# Editing a minibinder against an EF-hand domain-containing protein

The target is an EF-hand domain-containing protein from Chytridiomycota incertae sedis.

Target sequence: MATRIAVEDLLKATNFTRAELETVSKAFADLDPVNDKVDRAHFRDLLADTFNIDSSLIMDRIFRCFDLDADNYISHDEFVRGMAVFLKGTPEERQRFCFRVYDLNGDKYIVREEMYQMLKNCLVKGTDEDEDGVKELVDLVLKKLDEDKDGKVNETDWATAIAKENLLQEAFGPCLPSKKAALAYLANQPII

Starting binder sequence: SRKLTPEQEKERSERKIALLVAIGRILPEKYPKLLMKIAKRNHPKEREEIKKILEADKAAKASQ

A model of the two together, with the target as the first chain:
């Protein structure tokens, strides 16, 4: 059984109130952890059922962002820390979280293929629907965001783009819950 | 993959529209036909919202 960080330390490490931490810890228990860890399948169900995040690629990337030690399970400590950013993160924390989701290979850059996969999953259903149009759009977006013209989007380019159009962060694939869903979850209420 | 509820389909459509709007705002003036092409396939509401973007872009250009 995994050892948990003390509640007081988690309160200091996150922006959760004690009541919010208790709610999140109960939600962790409701995901049927084994050896005090939650597997990918139960975590993916939470993202889809509670937060309406329905892209398999995005769900797996969010899981990877929570699974800090890369053991393919989410510990209680990882769940609490990840949920603090996911549900109540500052604008800066949420921006960095979304960048990590799109940075599929973890190299601190978003390249054309990664952007194509994310946009395709958001913009089309199926494998062959208007692929050329999406590829053209990706090329144009990438060129716009890539201010140093190295063929990649680094975190500074990302932050600059979000500052110009905040809707990109909220609409650029469902990396984060809606504000309504986040507030309802922390209040232990049904999301309507 | 899972079968989406009507509410989940609505939110997916709204995110698609929002993303296309955001992209249209960061790409200056050039690609309303591409945005419309991507938007129009599956949902009349998507087409209508992108048409509003095209009309707004045209109005903004006329005022410059």
């Amino acid at each position: 059984m995994a050892t948990r960080i003390a509640v007081e330390d988690l309160l200091k490490a996150t922006n959760f109130t004690r009541a919010e931490l208790e709610t999140v810890s109960k939600a962790f228990a409701d995901l049927d952890p084994v050896n005090d860890k939650v597997d990918r399948a139960h975590f993916r169900d939470l993202l889809a059922d509670t937060f309406n995040i329905d892209s398999s690629l995005i769900m797996d990337r969010i899981f990877r962002c929570f699974d800090l030690d890369a053991d393919n399970y989410i510990s209680h400590d990882e769940f609490v820390r990840g949920m603090a950013v996911f549900l109540k993160g500052t604008p800066e924390e949420r921006q960095r979280f979304c960048f990590r989701v799109y940075d599929l290979n973890g190299d601190k850059y978003i390249v054309r293929e990664e952007m194509y996969q994310m946009l395709k999953n958001c913009l089309v259903k199926g494998t062959d629907e208007d692929e050329d149009g999406v590829k053209e759009l990706v090329d144009l977006v990438l060129k716009k965001l890539d201010e140093d013209k190295d063929g990649k989007v680094n975190e500074t380019d990302w932050a600059t783009a979000i500052a110009k159009e905040n809707l990109l962060q909220e609409a650029f694939g469902p990396c984060l819950p809606s504000k309504k869903a986040a507030l309802a979850y922390l209040a232990n209420q049904p999301i309507i | 993959s899972r079968k989406l509820t009507p509410e989940q389909e609505k939110e997916r459509s709204e995110r698609k529209i929002a993303l296309l709007v955001a992209i249209g705002r960061i790409l200056p003036e050039k690609y309303p036909k591409l945005l419309m092409k991507i938007a129009k396939r599956n949902h009349p509401k998507e087409r209508e919202e992108i048409k509003k973007i095209l009309e707004a872009d045209k109005a903004a250009k006329a005022s410059q």

All structures and binding outcomes here come from computation, not from experiment.

## Trial 1: R47A

Problem: Binder Arg47, in helix 3, has no lasting contact with the target. Does R47A sacrifice predicted binding strength?

Solution: No, predicted strength improves, and R47A enters the baseline. Ala47 makes no steady contact either, but binder Glu7 now meets target Ile192, and binder Arg12 hydrogen-bonds to target Asn52. Binder Leu19, Ile23 and Leu27 lose some packing. Any benefit appears to be indirect.

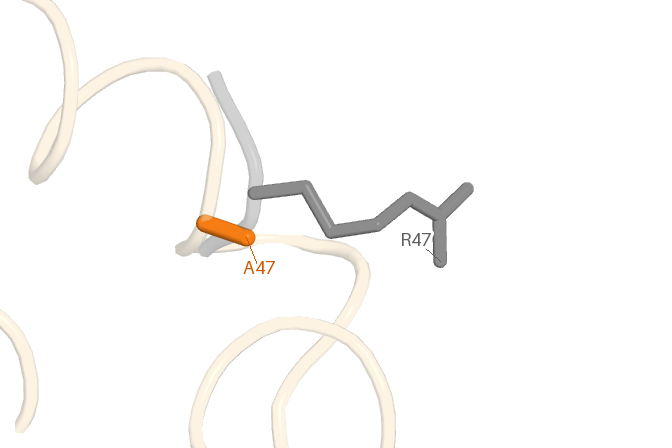
R47A, with the old side chain gray and the new one orange; target residues, blue in close-ups, are too distant to appear. Here and below, any dashes link polar atoms that lie close in one sampled model; the text follows the consensus of the predictions, so the two can differ.

## Trial 2: I26K

Problem: Binder Ile26, in helix 1, rests against target Val141, Lys144 and Leu168. How would you characterise the binding outcome of I26K?

Solution: Predicted binding is greatly impaired, so the baseline stands. Lys26 reaches target Glu165 and keeps Leu168, but leaves Val141 and Lys144. Binder Arg15 and His43 also lose hydrogen bonds to the target backbone. A positive charge probably suits this greasy patch poorly, especially beside a target lysine.

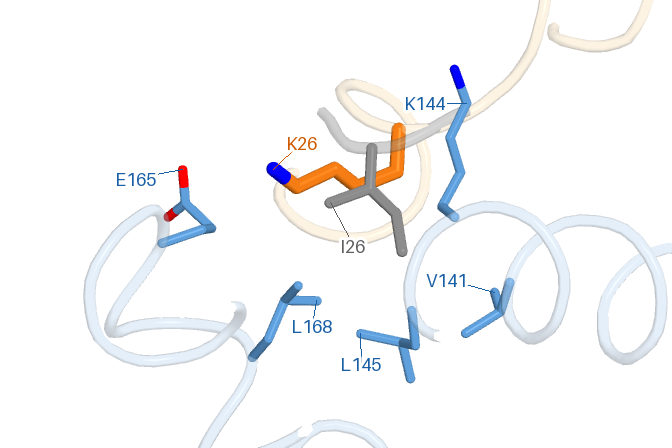
I26K with target Val141, Lys144, Leu145, Glu165 and Leu168.

## Trial 3: R25K/I26T/I38F

Problem: In binder helix 1, Arg25 forms a salt bridge with target Glu165, and Ile26 touches target Val141, Lys144 and Leu168. In helix 2, Ile38 lies against target Asp130, Gly133, Val134 and Leu137. What does R25K/I26T/I38F do to predicted affinity?

Solution: It lowers predicted affinity sharply, and the edits are dropped. Lys25 only grazes target Glu165, Thr26 loses target Val141, and Phe38 loses target Gly133 and Leu137. Poorer hydrophobic packing and the missing salt bridge could both contribute, but their effects cannot be separated.

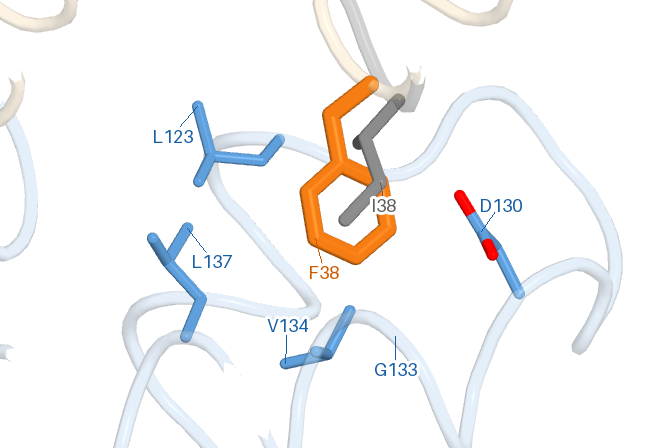
I38F with target Leu123, Asp130, Gly133, Val134 and Leu137.

## Trial 4: E11D/I50F

Problem: Binder Glu11, in helix 1, hydrogen-bonds to target Asn52 and Ser178, while binder Ile50, in helix 3, has no stable target contact. Plainly, does E11D/I50F help or harm binding?

Solution: It helps in the prediction, and both edits join the baseline. The shorter Asp11 keeps only the bond to target Asn52, and Phe50 stays off the interface. Binder Lys16 gains a backbone hydrogen bond from target Cys122, and binder Val21 and His43 meet target Leu167 and Lys125, respectively. Other contacts fade, including binder Glu7's salt bridge to target Lys180. Either edit could be responsible.

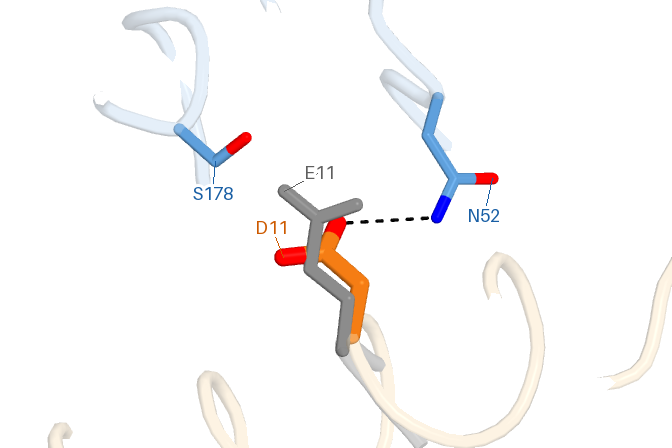
E11D with target Asn52 and Ser178.

## Trial 5: Y31R/R41M

Problem: In binder helix 2, Tyr31 leans on target Leu140, and Arg41 forms salt bridges with target Glu129 and Asp130. Does Y31R/R41M sacrifice predicted binding strength?

Solution: Yes, a great deal of predicted strength is lost, and the baseline is retained. Arg31 finds no steady partner, while Met41 touches target Asp130 but cannot pair with its charge. Losing the aromatic packing, the charge pairing with this acidic loop, or both probably explains the drop.

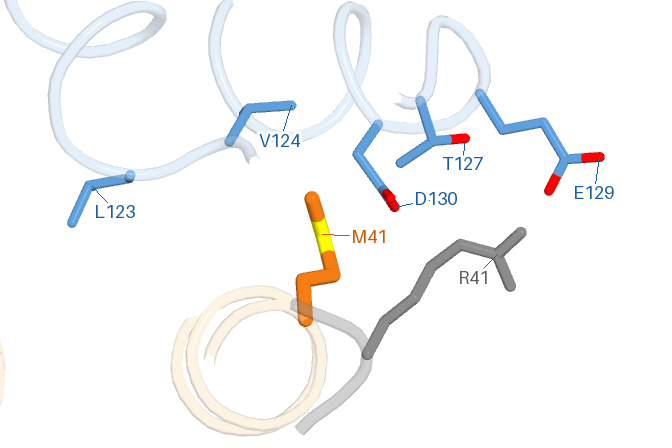
R41M with target Leu123, Val124, Thr127, Glu129 and Asp130.

## Trial 6: I23V/L35Y/I38V

Problem: Binder Ile23, in helix 1, brushes target Leu119, Val141, Leu168 and Ala171. In binder helix 2, Leu35 contacts target Leu123 and Leu137, and Ile38 contacts target Asp130, Gly133, Val134 and Leu137. How would you describe the outcome of I23V/L35Y/I38V?

Solution: Modelled binding is impaired, and none of the edits is kept. The binder sits differently, with Val23 on target Leu140 and Val141, Tyr35 on target Leu167, and Val38 disengaged. Resizing these side chains together may spoil the original fit.

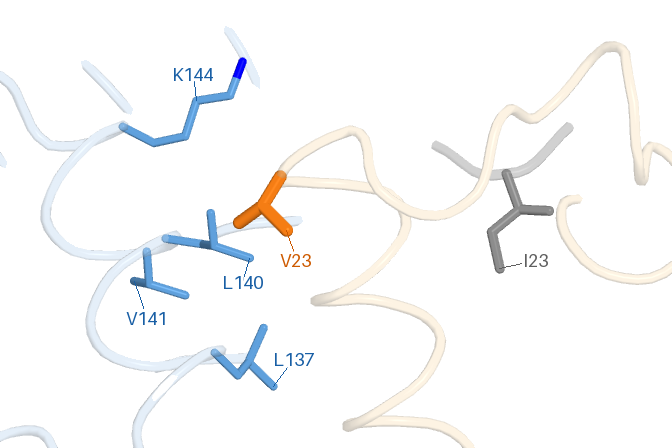
I23V, with the old binder laid onto the new pose, beside target Leu137, Leu140, Val141 and Lys144.

## Trial 7: R12M

Problem: Binder Arg12, in helix 1, hydrogen-bonds to target Asn52 and lies against both it and Asp54. What does R12M do to computed affinity?

Solution: Computed affinity falls, so Arg12 stays. Met12 still touches target Asn52 but loses the hydrogen bond and the Asp54 contact. New hydrogen bonds from binder Arg2 to target Ala48 and Asn52 do not make up the difference. This polar, acidic loop likely prefers a positively charged hydrogen-bond donor.

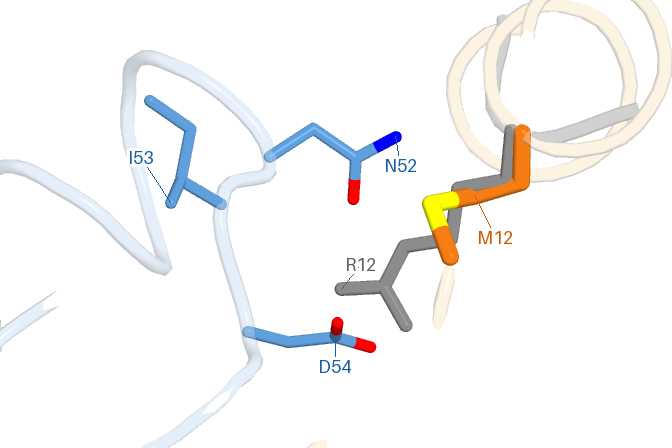
R12M with target Asn52, Ile53 and Asp54.

## Trial 8: L19A

Problem: Binder Leu19, in helix 1, nestles against target Cys122 and Ala171. Does L19A help or harm binding?

Solution: Neither, really: predicted binding is about the same, and the baseline keeps Leu19. Ala19 retains only target Ala171, while binder Glu7 and Arg12 gain salt bridges to target Lys180 and Asp54, respectively. These may compensate, or the leucine's bulk may simply add little.

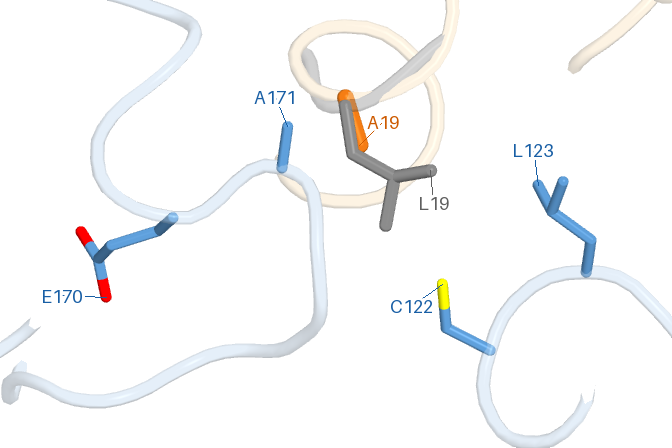
L19A with target Cys122, Leu123, Glu170 and Ala171.

## Trial 9: E7D

Problem: Binder Glu7, in helix 1, has no persistent target partner in the current baseline. Briefly, what does E7D mean for binding?

Solution: No real effect is predicted, and the edit is not adopted. Asp7 does form a salt bridge with target Lys180. Such pairs often yield little, because both charges must give up favorable interactions with water, and that may apply here.

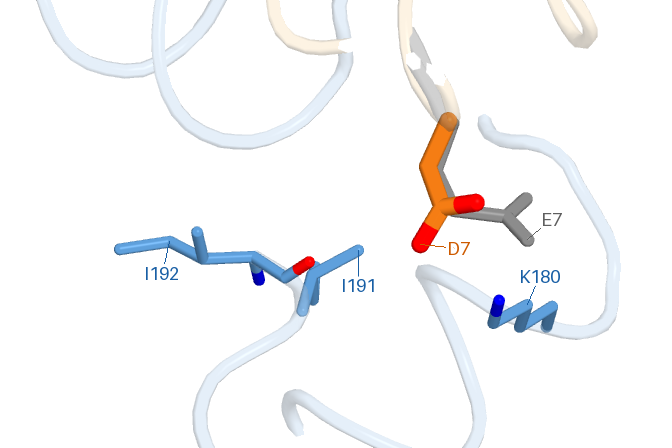
E7D with target Lys180, Ile191 and Ile192.

## Trial 10: T5A

Problem: Binder Thr5, in the loop before helix 1, makes no steady target contact. Does T5A cost any predicted binding strength?

Solution: No, predicted strength is roughly preserved, and the baseline is unchanged. Ala5 also lacks a partner, which probably explains the tolerance. Elsewhere, binder Arg12 gains a salt bridge to target Asp54, while binder Gln8 loses its hydrogen bond to the backbone of target Asp49.

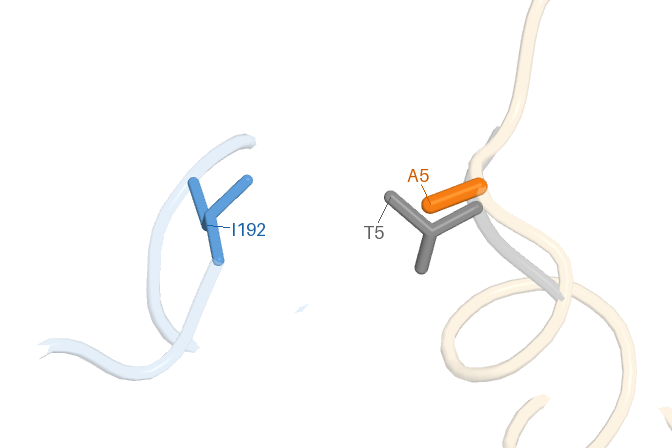
T5A with target Ile192.

## Trial 11: A22G/P32Q/N42H

Problem: Binder Ala22, in helix 1, touches target Leu167 and Leu168. In binder helix 2, Pro32 has no stable target contact, while Asn42 rests on target Leu123 and Val124 and hydrogen-bonds to Asp130 and the Lys125 backbone. How would you characterise binding after A22G/P32Q/N42H?

Solution: Predicted binding improves, and all three edits enter the baseline. His42 keeps the asparagine's contacts, adds packing against target Lys125 and Glu129, and bonds to Lys125 through its own backbone. Gly22 only skims the target, Gln32 stays clear, and binder Ile26 and Ile38 shed some packing. A closer fit between His42 and the target loop is plausible, but no edit is tested alone.

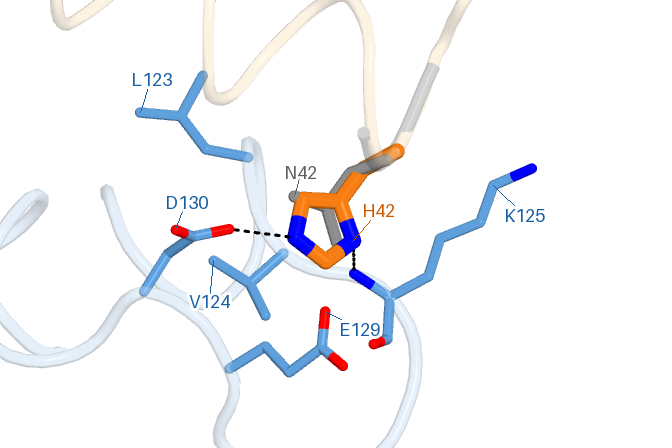
N42H with target Leu123, Val124, Lys125, Glu129 and Asp130.

## Trial 12: L4Y/K16W/L35M

Problem: Binder Leu4, in the opening loop, grazes target Asn52. Binder Lys16, in helix 1, hydrogen-bonds to the backbone of target Cys122, and binder Leu35, in helix 2, contacts target Leu123 and Leu137. What does L4Y/K16W/L35M do to expected affinity?

Solution: It lowers expected affinity, so the baseline stands. Tyr4 hydrogen-bonds to target Asp54, but binder Arg12 loses that neighbor and its bond to target Asn52. Trp16 gives up the backbone bond, and Met35 loses target Leu123. Any of these losses might outweigh the tyrosine's new contact.

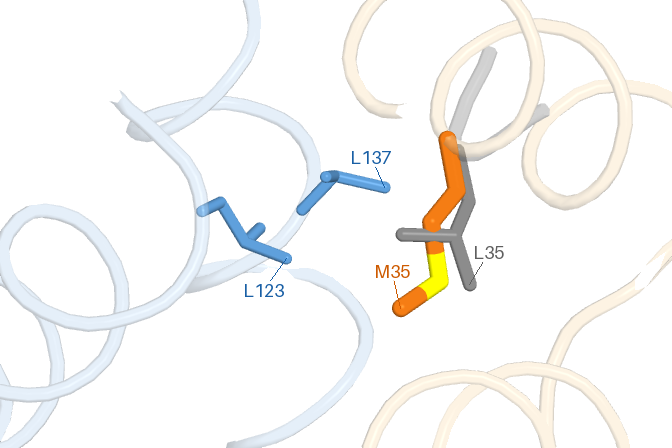
L35M with target Leu123 and Leu137.

## Trial 13: L20A

Problem: Binder Leu20, in helix 1, makes only glancing contact with target Leu123. Put plainly, does L20A help or harm binding?

Solution: It harms predicted binding, and Leu20 stays. Ala20 has no lasting contact, binder Lys16 loses its bond to target Cys122, and binder Pro28 leaves target Leu140, although binder Ile26 and Tyr31 gain packing. The leucine's own light contact hardly explains the result; it may help position neighboring residues.

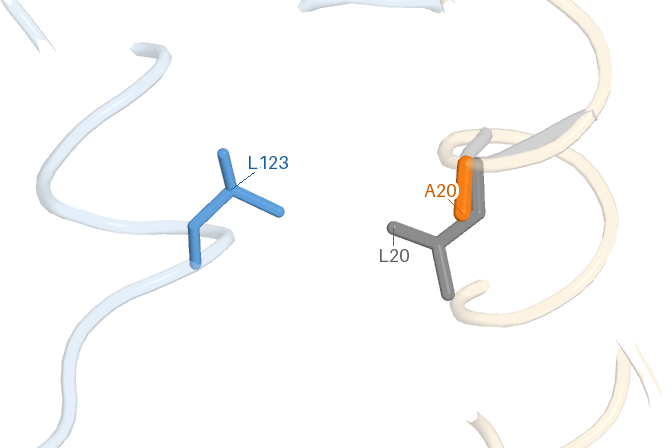
L20A with target Leu123.

## Trial 14: K16R/A18E

Problem: In binder helix 1, Lys16 donates a hydrogen bond to the backbone of target Cys122, and Ala18 just reaches target Leu167. In brief, how does K16R/A18E affect binding?

Solution: It has no appreciable computed effect, and neither edit is carried forward. Arg16 preserves the backbone bond, and Glu18 lies against target Leu167. Arginine seems able to do the lysine's job, as both are long, positively charged donors.

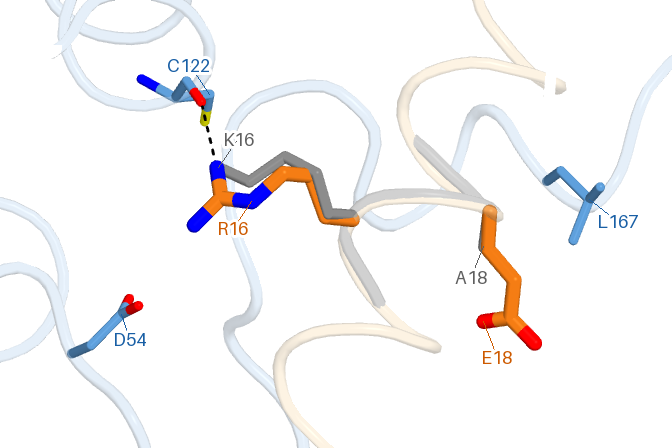
K16R/A18E with target Asp54, Cys122 and Leu167.

## Trial 15: L20P/P28V/I38L

Problem: Binder Leu20, in helix 1, brushes target Leu123. Binder Pro28, in the following loop, touches target Leu140 and Lys144, and binder Ile38, in helix 2, meets target Asp130 and Gly133. Does L20P/P28V/I38L sacrifice modelled binding strength?

Solution: Yes, modelled strength drops steeply, and the edits are discarded. The binder cannot be placed reliably, so there are no new contacts to interpret. Proline lacks the backbone hydrogen that a helix uses for bonding, which makes L20P a suspect, though the other edits may contribute.

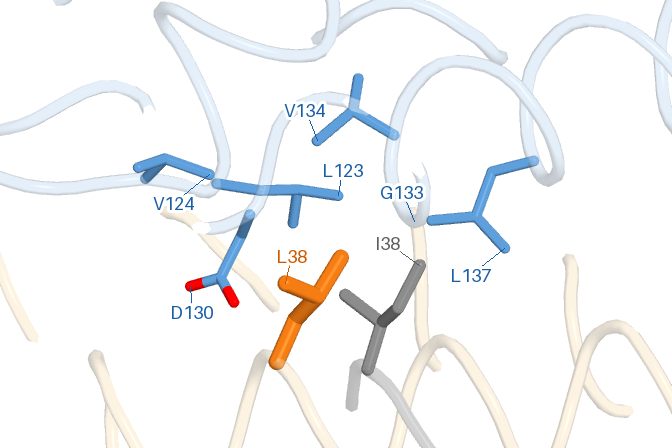
I38L with target Leu123, Val124, Asp130, Gly133, Val134 and Leu137.

## Trial 16: L19A

Problem: Binder Leu19, in helix 1, still contacts target Cys122 and Ala171, but the baseline now includes A22G/P32Q/N42H. What is the binding outcome of L19A in this setting?

Solution: Predicted binding is essentially unchanged, and Leu19 remains. Ala19 again keeps only target Ala171. No compensating contacts appear this time, which suggests that the larger side chain is dispensable.

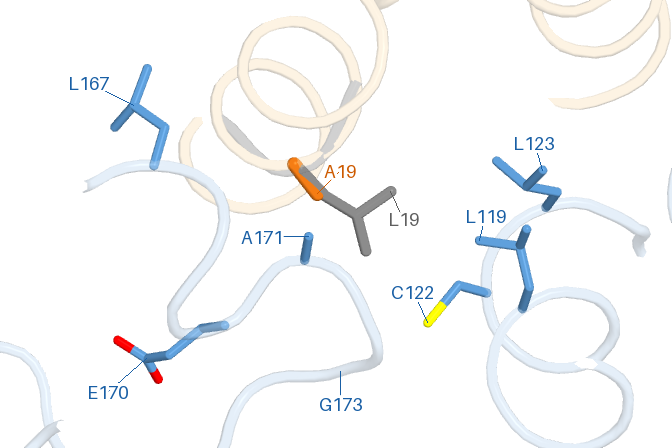
L19A with target residues including Leu119, Cys122, Leu123, Leu167 and Ala171.

## Trial 17: L27S/L35F

Problem: Binder Leu27, in the loop after helix 1, sits against target Leu140. Binder Leu35, in helix 2, touches target Leu123 and Leu137. What does L27S/L35F do to predicted affinity?

Solution: Predicted affinity goes down, and the baseline holds. The small, polar Ser27 scarcely reaches target Leu140, while Phe35 keeps the leucine's partners. Lost hydrophobic cover at position 27 is a likely cause, although the bulkier ring at 35 may also fit less well.

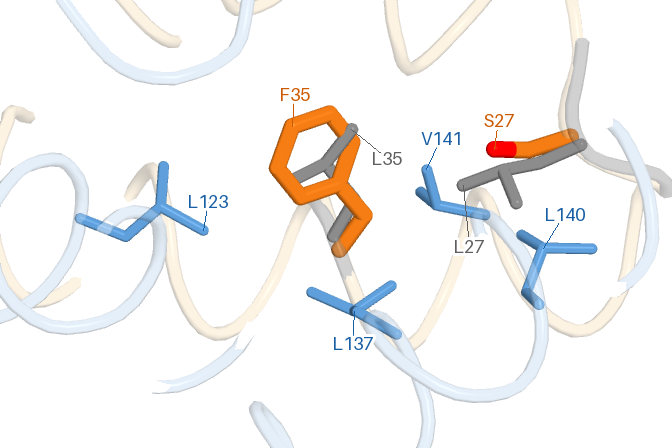
L27S/L35F with target Leu123, Leu137, Leu140 and Val141.

## The final design and what the target wants

The best design is the baseline from trial 11, carrying E11D/A22G/P32Q/N42H/R47A/I50F. It is predicted to bind far better than the start, and its interface is modelled with confidence.

Final binder sequence: SRKLTPEQEKDRSERKIALLVGIGRILPEKYQKLLMKIAKRHHPKEAEEFKKILEADKAAKASQ

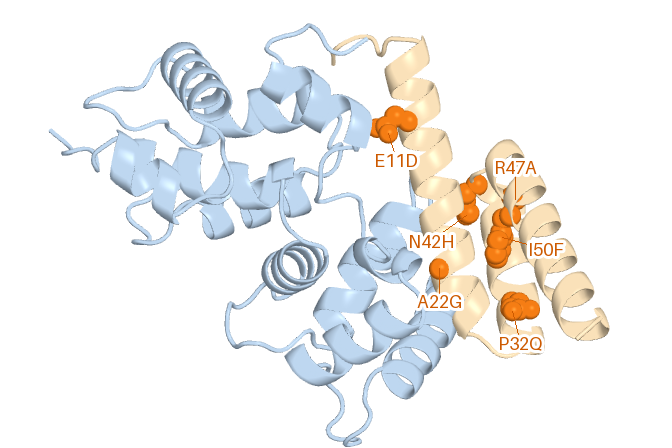
The final complex, with the target pale blue, the binder pale orange and side chains that differ from the start as orange spheres.

The predictions favor hydrophobic side chains facing the target's helices, around Leu123, Leu137, Leu140 and Leu168. Single edits support isoleucine at binder position 26 and leucine at 20. Binder Ile23, Leu27, Pro28, Tyr31, Leu35 and Ile38 also look worth keeping, though they are changed only in combinations.

At the target's loops, the predictions favor polar partners, most clearly binder Arg12 beside target Asn52 and Asp54. Combined edits suggest Arg41 and His42 on the binder for the target stretch from Leu123 to Asp130, and lysine or arginine at binder position 16 for the backbone of target Cys122.

Binder positions 5 and 19 tolerate alanine, 7 tolerates aspartate, and 18 accepts glutamate alongside K16R. Positions off the interface can matter too, as R47A shows. The predictions argue against lysine at 26, methionine at 12 and alanine at 20, and, less directly, against proline within helix 1 or polar replacements along the binder's hydrophobic face.